The target was a PE domain-containing protein from Mycobacteroides, possibly a single domain of a larger protein.

Target sequence: MSWRNTASAEAQEALDTLLSTSIDLAVQNLQKSDSFIPFAVTVNAGQEHSLLSGAGEDAKQTIATLERELASQKDDLAAYALAYDTYVAALGSDAIEVRLQHREGAAMTVHAPYSKRGSIVEVGDLIAQSTTRTIW

Starting design, a 120-residue nanobody (VHH): QVQLVESGGGMVQPGGSLRLSCAASGFTLSDYAMSWVRRAPGKGPEWVSVINNLFGLTSYADSVEGRFTISRDNAKNTLYLQMNSLKPEDTALYYCAREAYYFFRASRYWGQGTQVTVSS

This is the structural model for those sequences.
């Protein structure tokens, strides 16, 4: 089920930007480390973007903290992306997981499978699927 | 139409400096993450540096950190790589690249490259 056929052009552009930025930031961290700390990228109604950096060693706790922060901003946000490192057994690959939501209703999970050799990070074709909305 | 044109390469002695430029047209450079990638003779591509689109965050390959600086001038729509303390192993064809990820595909544009040769 693809949101792209029913979302407004503005929502498609916002989510495309958030997705591309999130994958680029994740890759930027993976070039220097074997993993990255979860983070979120947001855009507000005024088209201003912000980065919410996670902290600590526990990815699940960091994700939960980021989700609470996103929920606290729901009246101001137009869209967000929440990014973290994962492993997708069906692909046999590490992946960058990006959870995207737009205020209009689109909610997607995207996997960017990747492999790393030293500082070279190669990203494969993206796999997207619709997901349940969380803050709207 | 997206175009990237690299310039500023040349021959330089070890320990020297060069500044590479990448003039972008057909898009706003600050809307995308921009990177420098190099190809040494007989080798595959090696990532050198990246500057993030929205936040300006930079990162460098270990082999160049402390010697190279990526920057951009948004008014001129131009990306730069300042290369100091150059070594023979920095000899390569240097490309700037724009990368973007969309739901069904990755996309990449790059220029034709500018040659850097570090030799006595």
């Amino acid at each position: 089920m693809s949101w792209r056929n029913t979302a407004s052009a503005e929502a498609q552009e916002a989510l495309d930007t958030l997705l591309s930025t999130s994958i680029d930031l994740a890759v930027q961290n993976l070039q220097k480390s074997d993993s990255f700390i979860p983070f979120a990228v947001t855009v507000n109604a005024g088209q201003e973007h912000s980065l919410l950096s996670g902290a600590g060693e526990d990815a699940k706790q960091t994700i939960a903290t980021l989700e609470r922060e996103l929920a606290s901003q729901k009246d101001d946000l137009a869209a967000y992306a929440l990014a973290y490192d994962t492993y997708v057994a069906a692909l046999g690959s590490d992946a960058i997981e990006v959870r995207l939501q737009h205020r209009e209703g689109a909610a997607m999970t995207v996997h960017a499978p990747y492999s790393k050799r030293g500082s070279i990070v190669e990203v494969g074709d993206l796999i997207a699927q619709s997901t349940t909305r969380t803050i709207w | 139409q997206v175009q990237l044109v690299e310039s500023g390469g040349g021959m330089v002695q070890p320990g020297g400096s060069l500044r590479l430029s990448c003039a972008a047209s057909g898009f706003t450079l600050s809307d995308y993450a921009m990177s420098w990638v190099r190809r040494a003779p007989g080798k595959g591509p090696e990532w050198v540096s990246v500057i993030n689109n929205l936040f300006g965050l930079t990162s460098y390959a270990d082999s160049v950190e402390g010697r190279f600086t990526i920057s951009r001038d948004n008014a001129k729509n131009t990306l730069y790589l300042q290369m100091n303390s150059l070594k023979p192993e920095d000899t390569a064809l240097y490309y700037c690249a724009r990368e973007a990820y969309y739901f069904f595909r990755a996309s990449r544009y790059w220029g034709q490259g500018t040659q850097v040769t570090v030799s006595s």

The site ran along a target helix, from about L15 to K32, and extended onto neighboring strands and loops, including H49 to L51 and R117 to A128. Residues were numbered sequentially along each chain, not by an antibody scheme. All structures and outcomes here were computed rather than measured, and real binding may differ.

## Round 1: A100->L

A100, in the binder's CDR3, only grazed target S20. Mutating it to leucine was predicted to diminish binding, and the starting design was kept. The variant had no reliable pose, so crowding by the larger side chain was only a possible explanation.

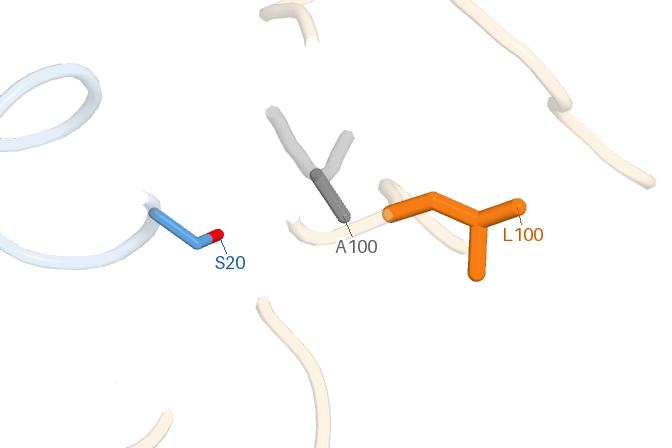
A100->L beside target S20, with the old side chain in gray, the new one in orange and target residues in blue. Here and below, any dashes link polar atoms that lie close in one sampled model; only those that persist from model to model count as bonds in the text.

## Round 2: L29->F

L29 in CDR1 had no consistent contact with the target. With phenylalanine there, the modelled interaction became much weaker, and the mutation was dropped. The binder could not be placed with confidence. This position usually faces into the nanobody's fold, so the ring may have disturbed the binding loops indirectly.

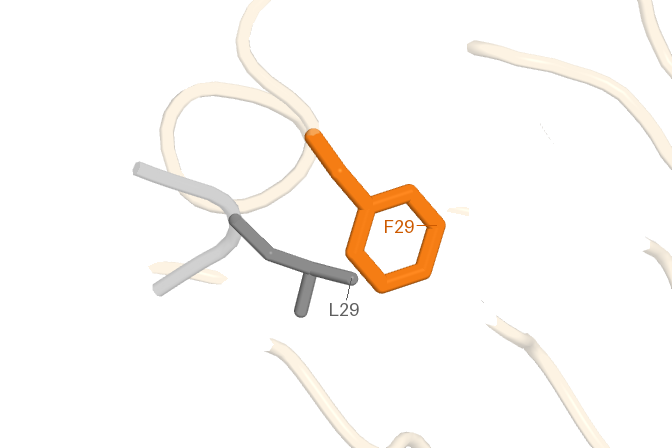
L29->F, with no target residue near enough to be drawn.

## Round 3: L54->K

L54 in CDR2 rested against target T21 and H49. Lysine left predicted binding about the same and was not adopted. It kept both contacts, and binder F55 gained one with target T21. The lysine's carbon chain probably stood in for leucine while its charge remained in solvent.

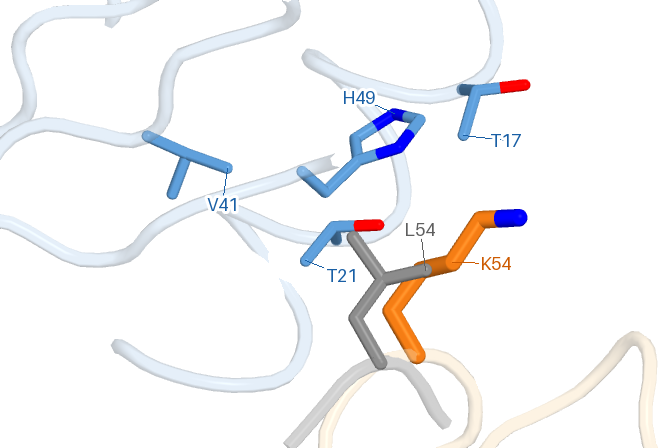
L54->K with target T17, T21, V41 and H49.

## Round 4: N52->L

N52 in CDR2 lay against target L25. Leucine was predicted to boost binding, and this variant became the best design so far.

L52 contacted both D24 and L25 of the target, and a nonpolar side chain plausibly suited the leucine opposite it better than an amide had. Elsewhere, binder F104 gained packing against target M108 and a backbone-to-backbone hydrogen bond with target L126, while binder F55 lost its contact with target L25.

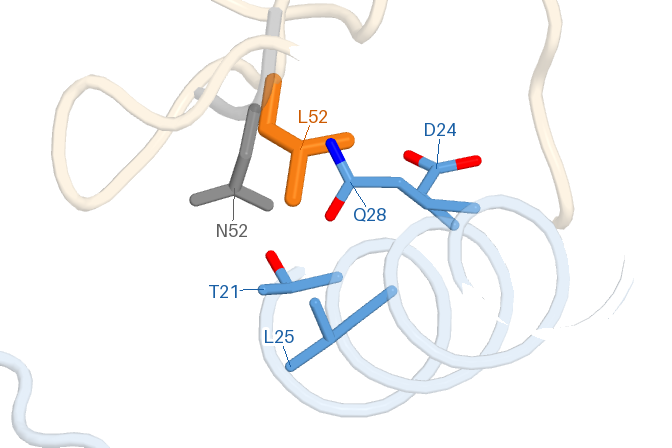
N52->L with target T21, D24, L25 and Q28.

## Round 5: Y101->T

Y101 in CDR3 spanned target S20 and I23 on the helix and V123 and L126 alongside it. Threonine made the modelled interaction far weaker, so tyrosine stayed. No dependable pose emerged. Threonine was probably too short to bridge these two parts of the target.

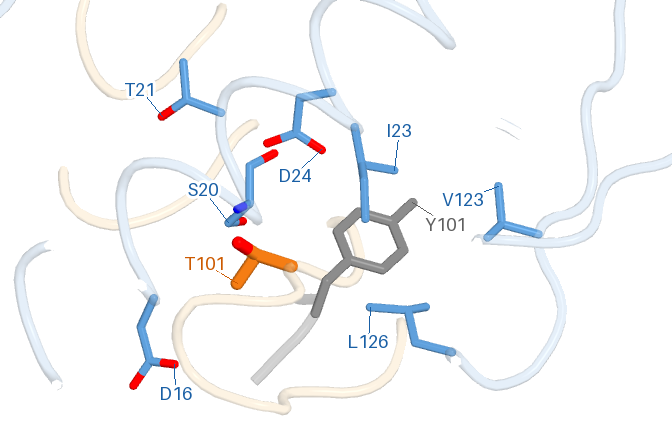
Y101->T laid onto the earlier design's pose, with target residues including S20, I23, V123 and L126.

## Round 6: F104->I

F104 in CDR3 touched target W3, L19, M108, L126 and A128, and its backbone was hydrogen-bonded to that of L126. Isoleucine was predicted to diminish binding and was set aside. Its contacts could not be assigned reliably. A side chain that branches next to the backbone may have restricted the loop while giving up the ring's packing.

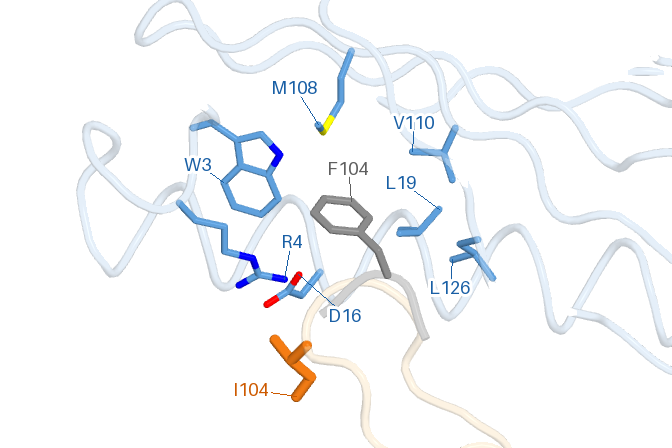
F104->I laid onto the earlier design's pose, with target residues including W3, L19, M108 and L126.

## Round 7: Y101->V

Valine replaced binder Y101, the ring lying across target S20, I23, V123 and L126. Predicted binding fell sharply, and tyrosine was again retained. The pose was uncertain. Valine resembles threonine in shape but is nonpolar, so the two results suggested that hydrophobicity could not replace the ring's reach.

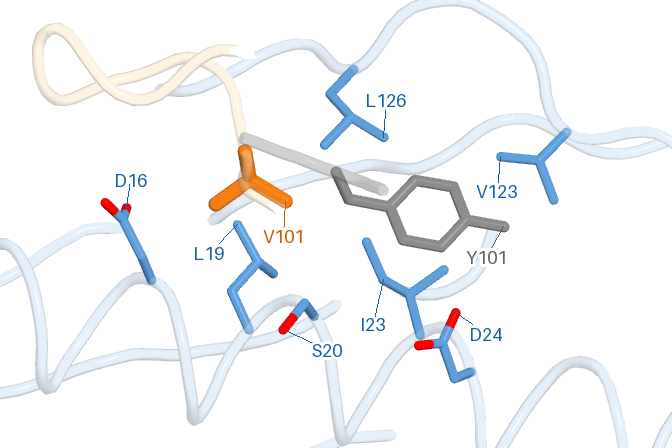
Y101->V with target residues including S20, I23, V123 and L126.

## Round 8: S59->R

S59 in CDR2 sat against target Q28. The modelled interaction got weaker with arginine, which was not carried forward. There was no trustworthy pose to inspect. A long, positive side chain may have crowded Q28 or been repelled by nearby target K32.

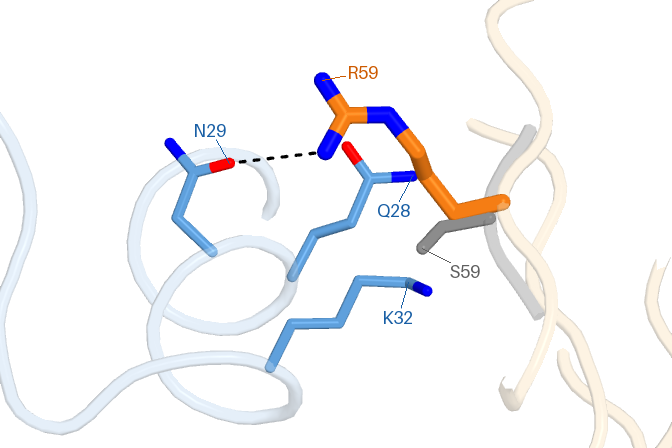
S59->R with target Q28, N29 and K32.

## Round 9: N53->R

In the best design so far, N53 in CDR2 made only light contact with target T21 and D24. Arginine was predicted to boost binding greatly and was carried forward alongside L52.

R53 merely brushed target T17, so the contacts did not explain the size of the gain. One possibility was a longer-range attraction between its positive charge and the target helix's acidic D16 and D24.

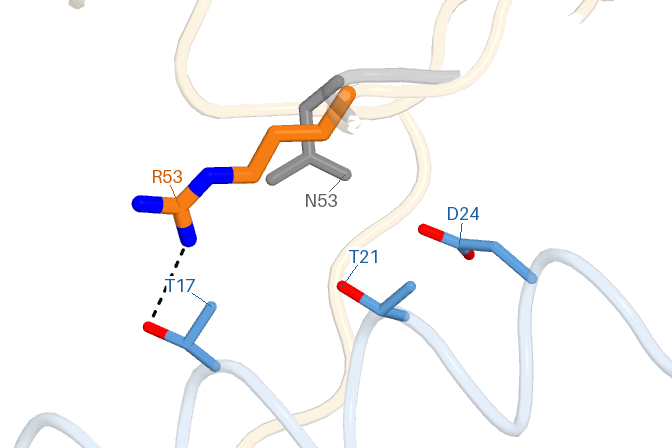
N53->R with target T17, T21 and D24.

## Round 10: R53->L

The binder's new R53, just within reach of target T17, was mutated to leucine. The modelled interaction weakened, and arginine stayed. L53 grazed target T17 and T21, and binder A106 gained a contact with target G124. The result was consistent with a preference for a long, positive side chain over this polar stretch of helix.

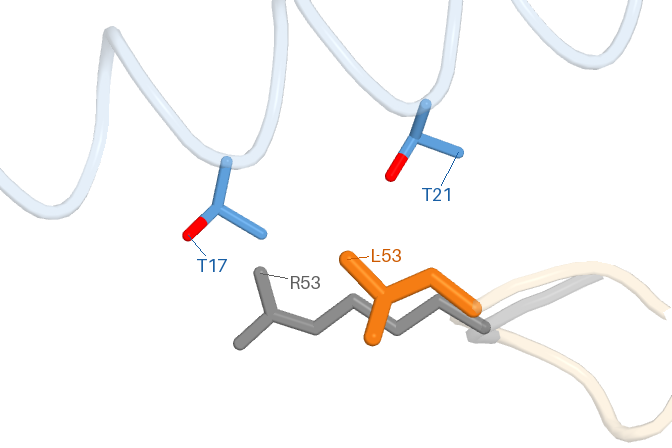
R53->L with target T17 and T21.

## Round 11: L52->Y

Binder L52 was seated against target D24 and L25. Tyrosine was predicted to diminish binding severely, so leucine was kept. The variant did not settle into a reliable pose. Since leucine outranked both asparagine and tyrosine, the space appeared to suit a medium-sized nonpolar group.

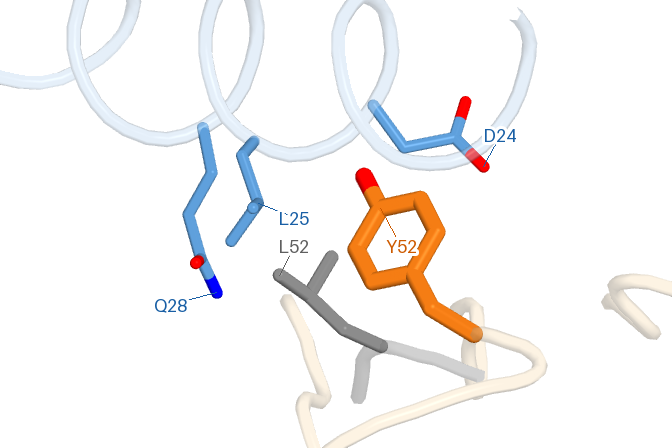
L52->Y with target D24, L25 and Q28.

## Round 12: R105->H

R105 in CDR3 made glancing contact with target D125. Histidine gave a weaker modelled interaction and was not retained. H105 lightly touched target L126 instead, and binder F103 picked up target D16. Histidine is shorter and mostly uncharged, so it may have lost a loose attraction to D125.

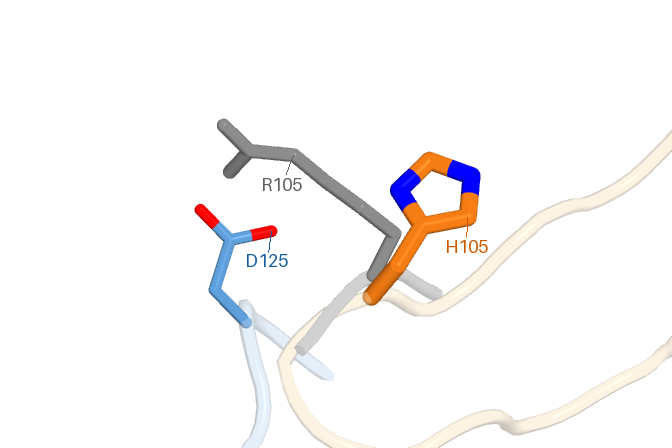
R105->H with target D125.

## Round 13: L54->I

Binder L54, still against target T21 and H49, was mutated to isoleucine. Predicted binding was essentially unchanged, and leucine remained. I54 held the same contacts, while binder A106 gained one with target G124. Together with the lysine result, this suggested a tolerant position where several aliphatic shapes could serve.

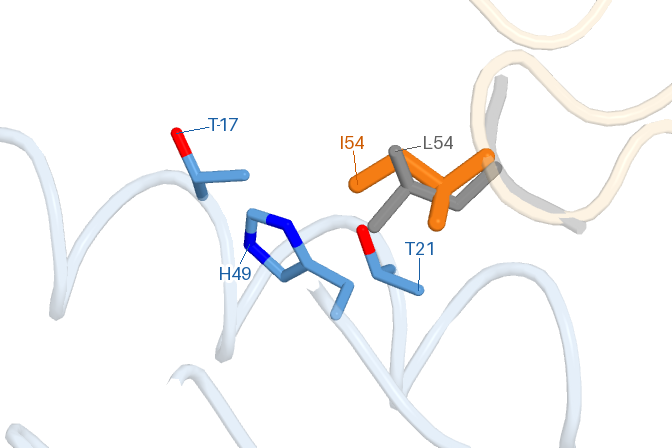
L54->I with target T17, T21 and H49.

## Round 14: F55->M

F55 in CDR2 covered V41, H49, S50 and L51 on the target's strands. With methionine the modelled interaction became far weaker, and the mutation was discarded. M55 only skimmed target T21, H49 and L51. A thin, flexible side chain apparently could not cover this patch as the flat ring had.

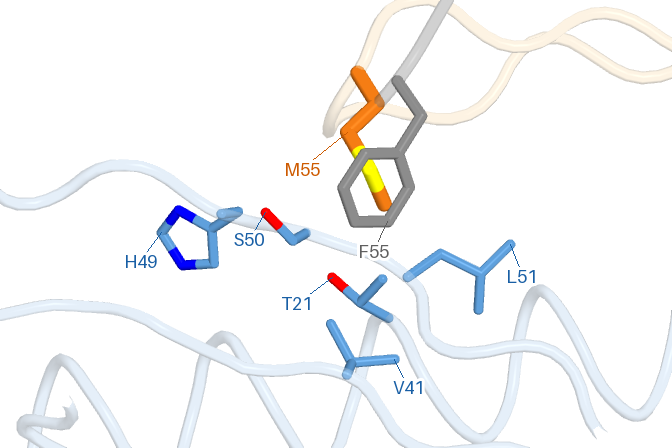
F55->M with target T21, V41, H49, S50 and L51.

## Round 15: F104->G

In the best design so far, binder F104 lay against target M1, L126 and A128. Glycine, which removed the side chain entirely, was predicted to boost binding and was carried forward with L52 and R53.

G104 had only faint contact with target D125 and L126, but neighboring binder F103 gained packing against target L15, D16 and L19. Binder R108 lost a salt bridge with target E122. Glycine's flexible backbone may have let F103 settle more closely, which would also fit the poorer result with the more constrained isoleucine.

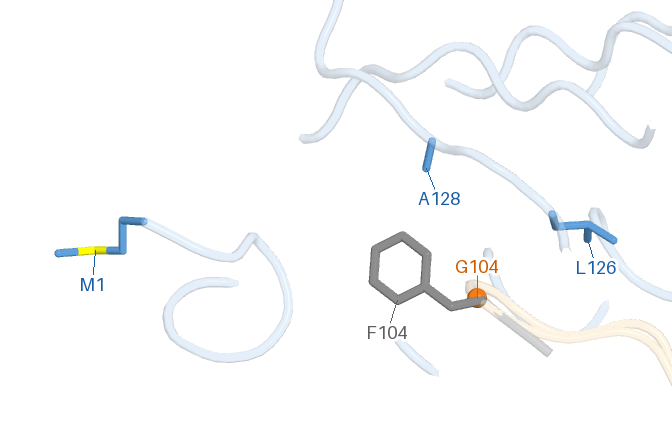
F104->G with target M1, L126 and A128.

## Round 16: A33->Y

A33 in CDR1 pressed against target D24. Tyrosine weakened the modelled interaction greatly, and alanine was kept. The binder's placement became uncertain, probably because the ring could not fit where a methyl group had met the helix.

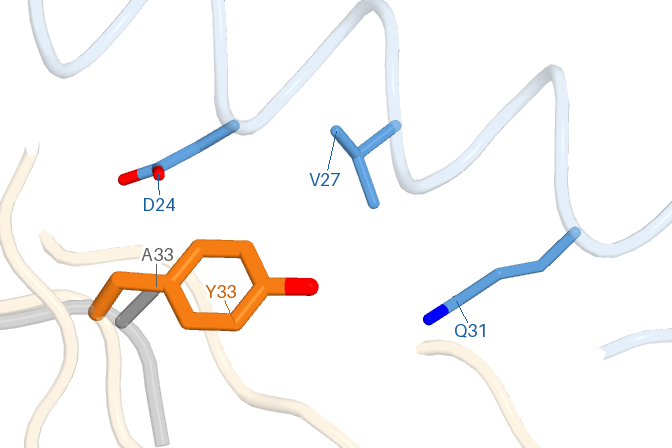
A33->Y with target D24, V27 and Q31.

## Round 17: A33->I

Isoleucine was next placed at binder A33, opposite target D24. It too was predicted to diminish binding sharply and was dropped. Again no reliable pose was found. Large losses with both an aromatic and a branched side chain pointed to a lack of room.

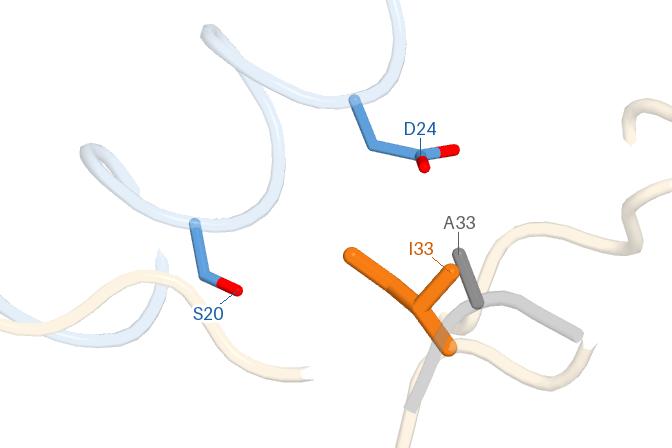
A33->I with target S20 and D24.

## Round 18: R108->Y

Binder R108 in CDR3 formed a hydrogen bond to the backbone of target V121. The modelled interaction was much weaker with tyrosine, so arginine stayed. Y108 bonded to the backbone of target V123 instead, and binder A106 lost its packing against that residue. The rigid ring may have displaced this end of CDR3, and the lost charge may also have mattered.

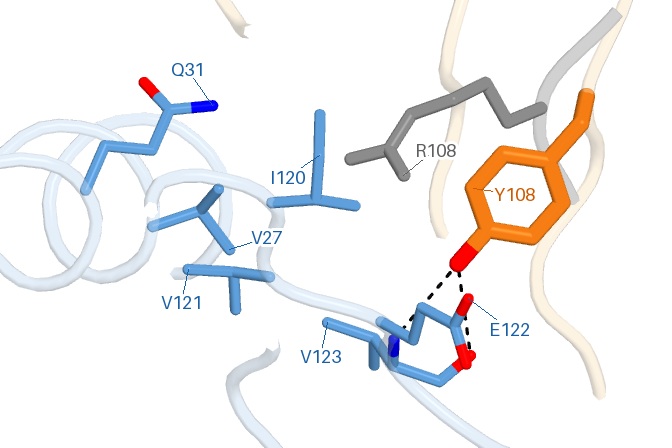
R108->Y with target residues including I120, V121, E122 and V123.

## The overall best design

The highest-ranked variant came from round 15 and carried N52->L, N53->R and F104->G. It was predicted to bind far better than the starting design, and its interface was modelled with confidence.

Final sequence: QVQLVESGGGMVQPGGSLRLSCAASGFTLSDYAMSWVRRAPGKGPEWVSVILRLFGLTSYADSVEGRFTISRDNAKNTLYLQMNSLKPEDTALYYCAREAYYFGRASRYWGQGTQVTVSS

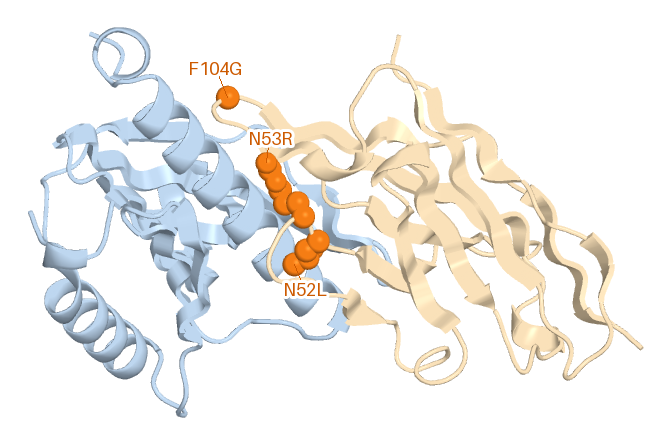
The whole final complex, with the target in pale blue, the binder in pale orange and the side chains that differ from the start as orange spheres.

## What this target wants from a binder

The predictions favored aromatic binder residues on both sides of the target helix. F55 covered the target strands around V41 and H49, and Y101 linked target I23 and V27 to V123. Every non-aromatic replacement tried at these two positions was very costly. Binder F103 lay in a largely hydrophobic patch that included target W3, L15, L19, L100, M108 and V110. It was never mutated, so its importance was inferred from contacts alone. Beside it, glycine was the preferred residue at position 104.

Along the helix, the models favored a small residue at binder position 33, a medium-sized nonpolar one at 52 and arginine at 53, which hydrogen-bonded to target S20 in the final complex. Arginine was also preferred at binder positions 105 and 108, near the target's acidic V121 to D125 stretch. Binder position 54 accepted leucine, isoleucine or lysine about equally.

The binder's framework added contacts that no mutation tested. Its D62 and E65 formed salt bridges with target K32, its W47 lay against target Q31 and K32, and its V37 and P45 met target I120.

In the binder, the predictions argued against extra bulk at 29, 33 and 100, tyrosine at 52, arginine at 59 and isoleucine at 104. They also argued against giving up the rings at 55 and 101 or the arginines at 53, 105 and 108.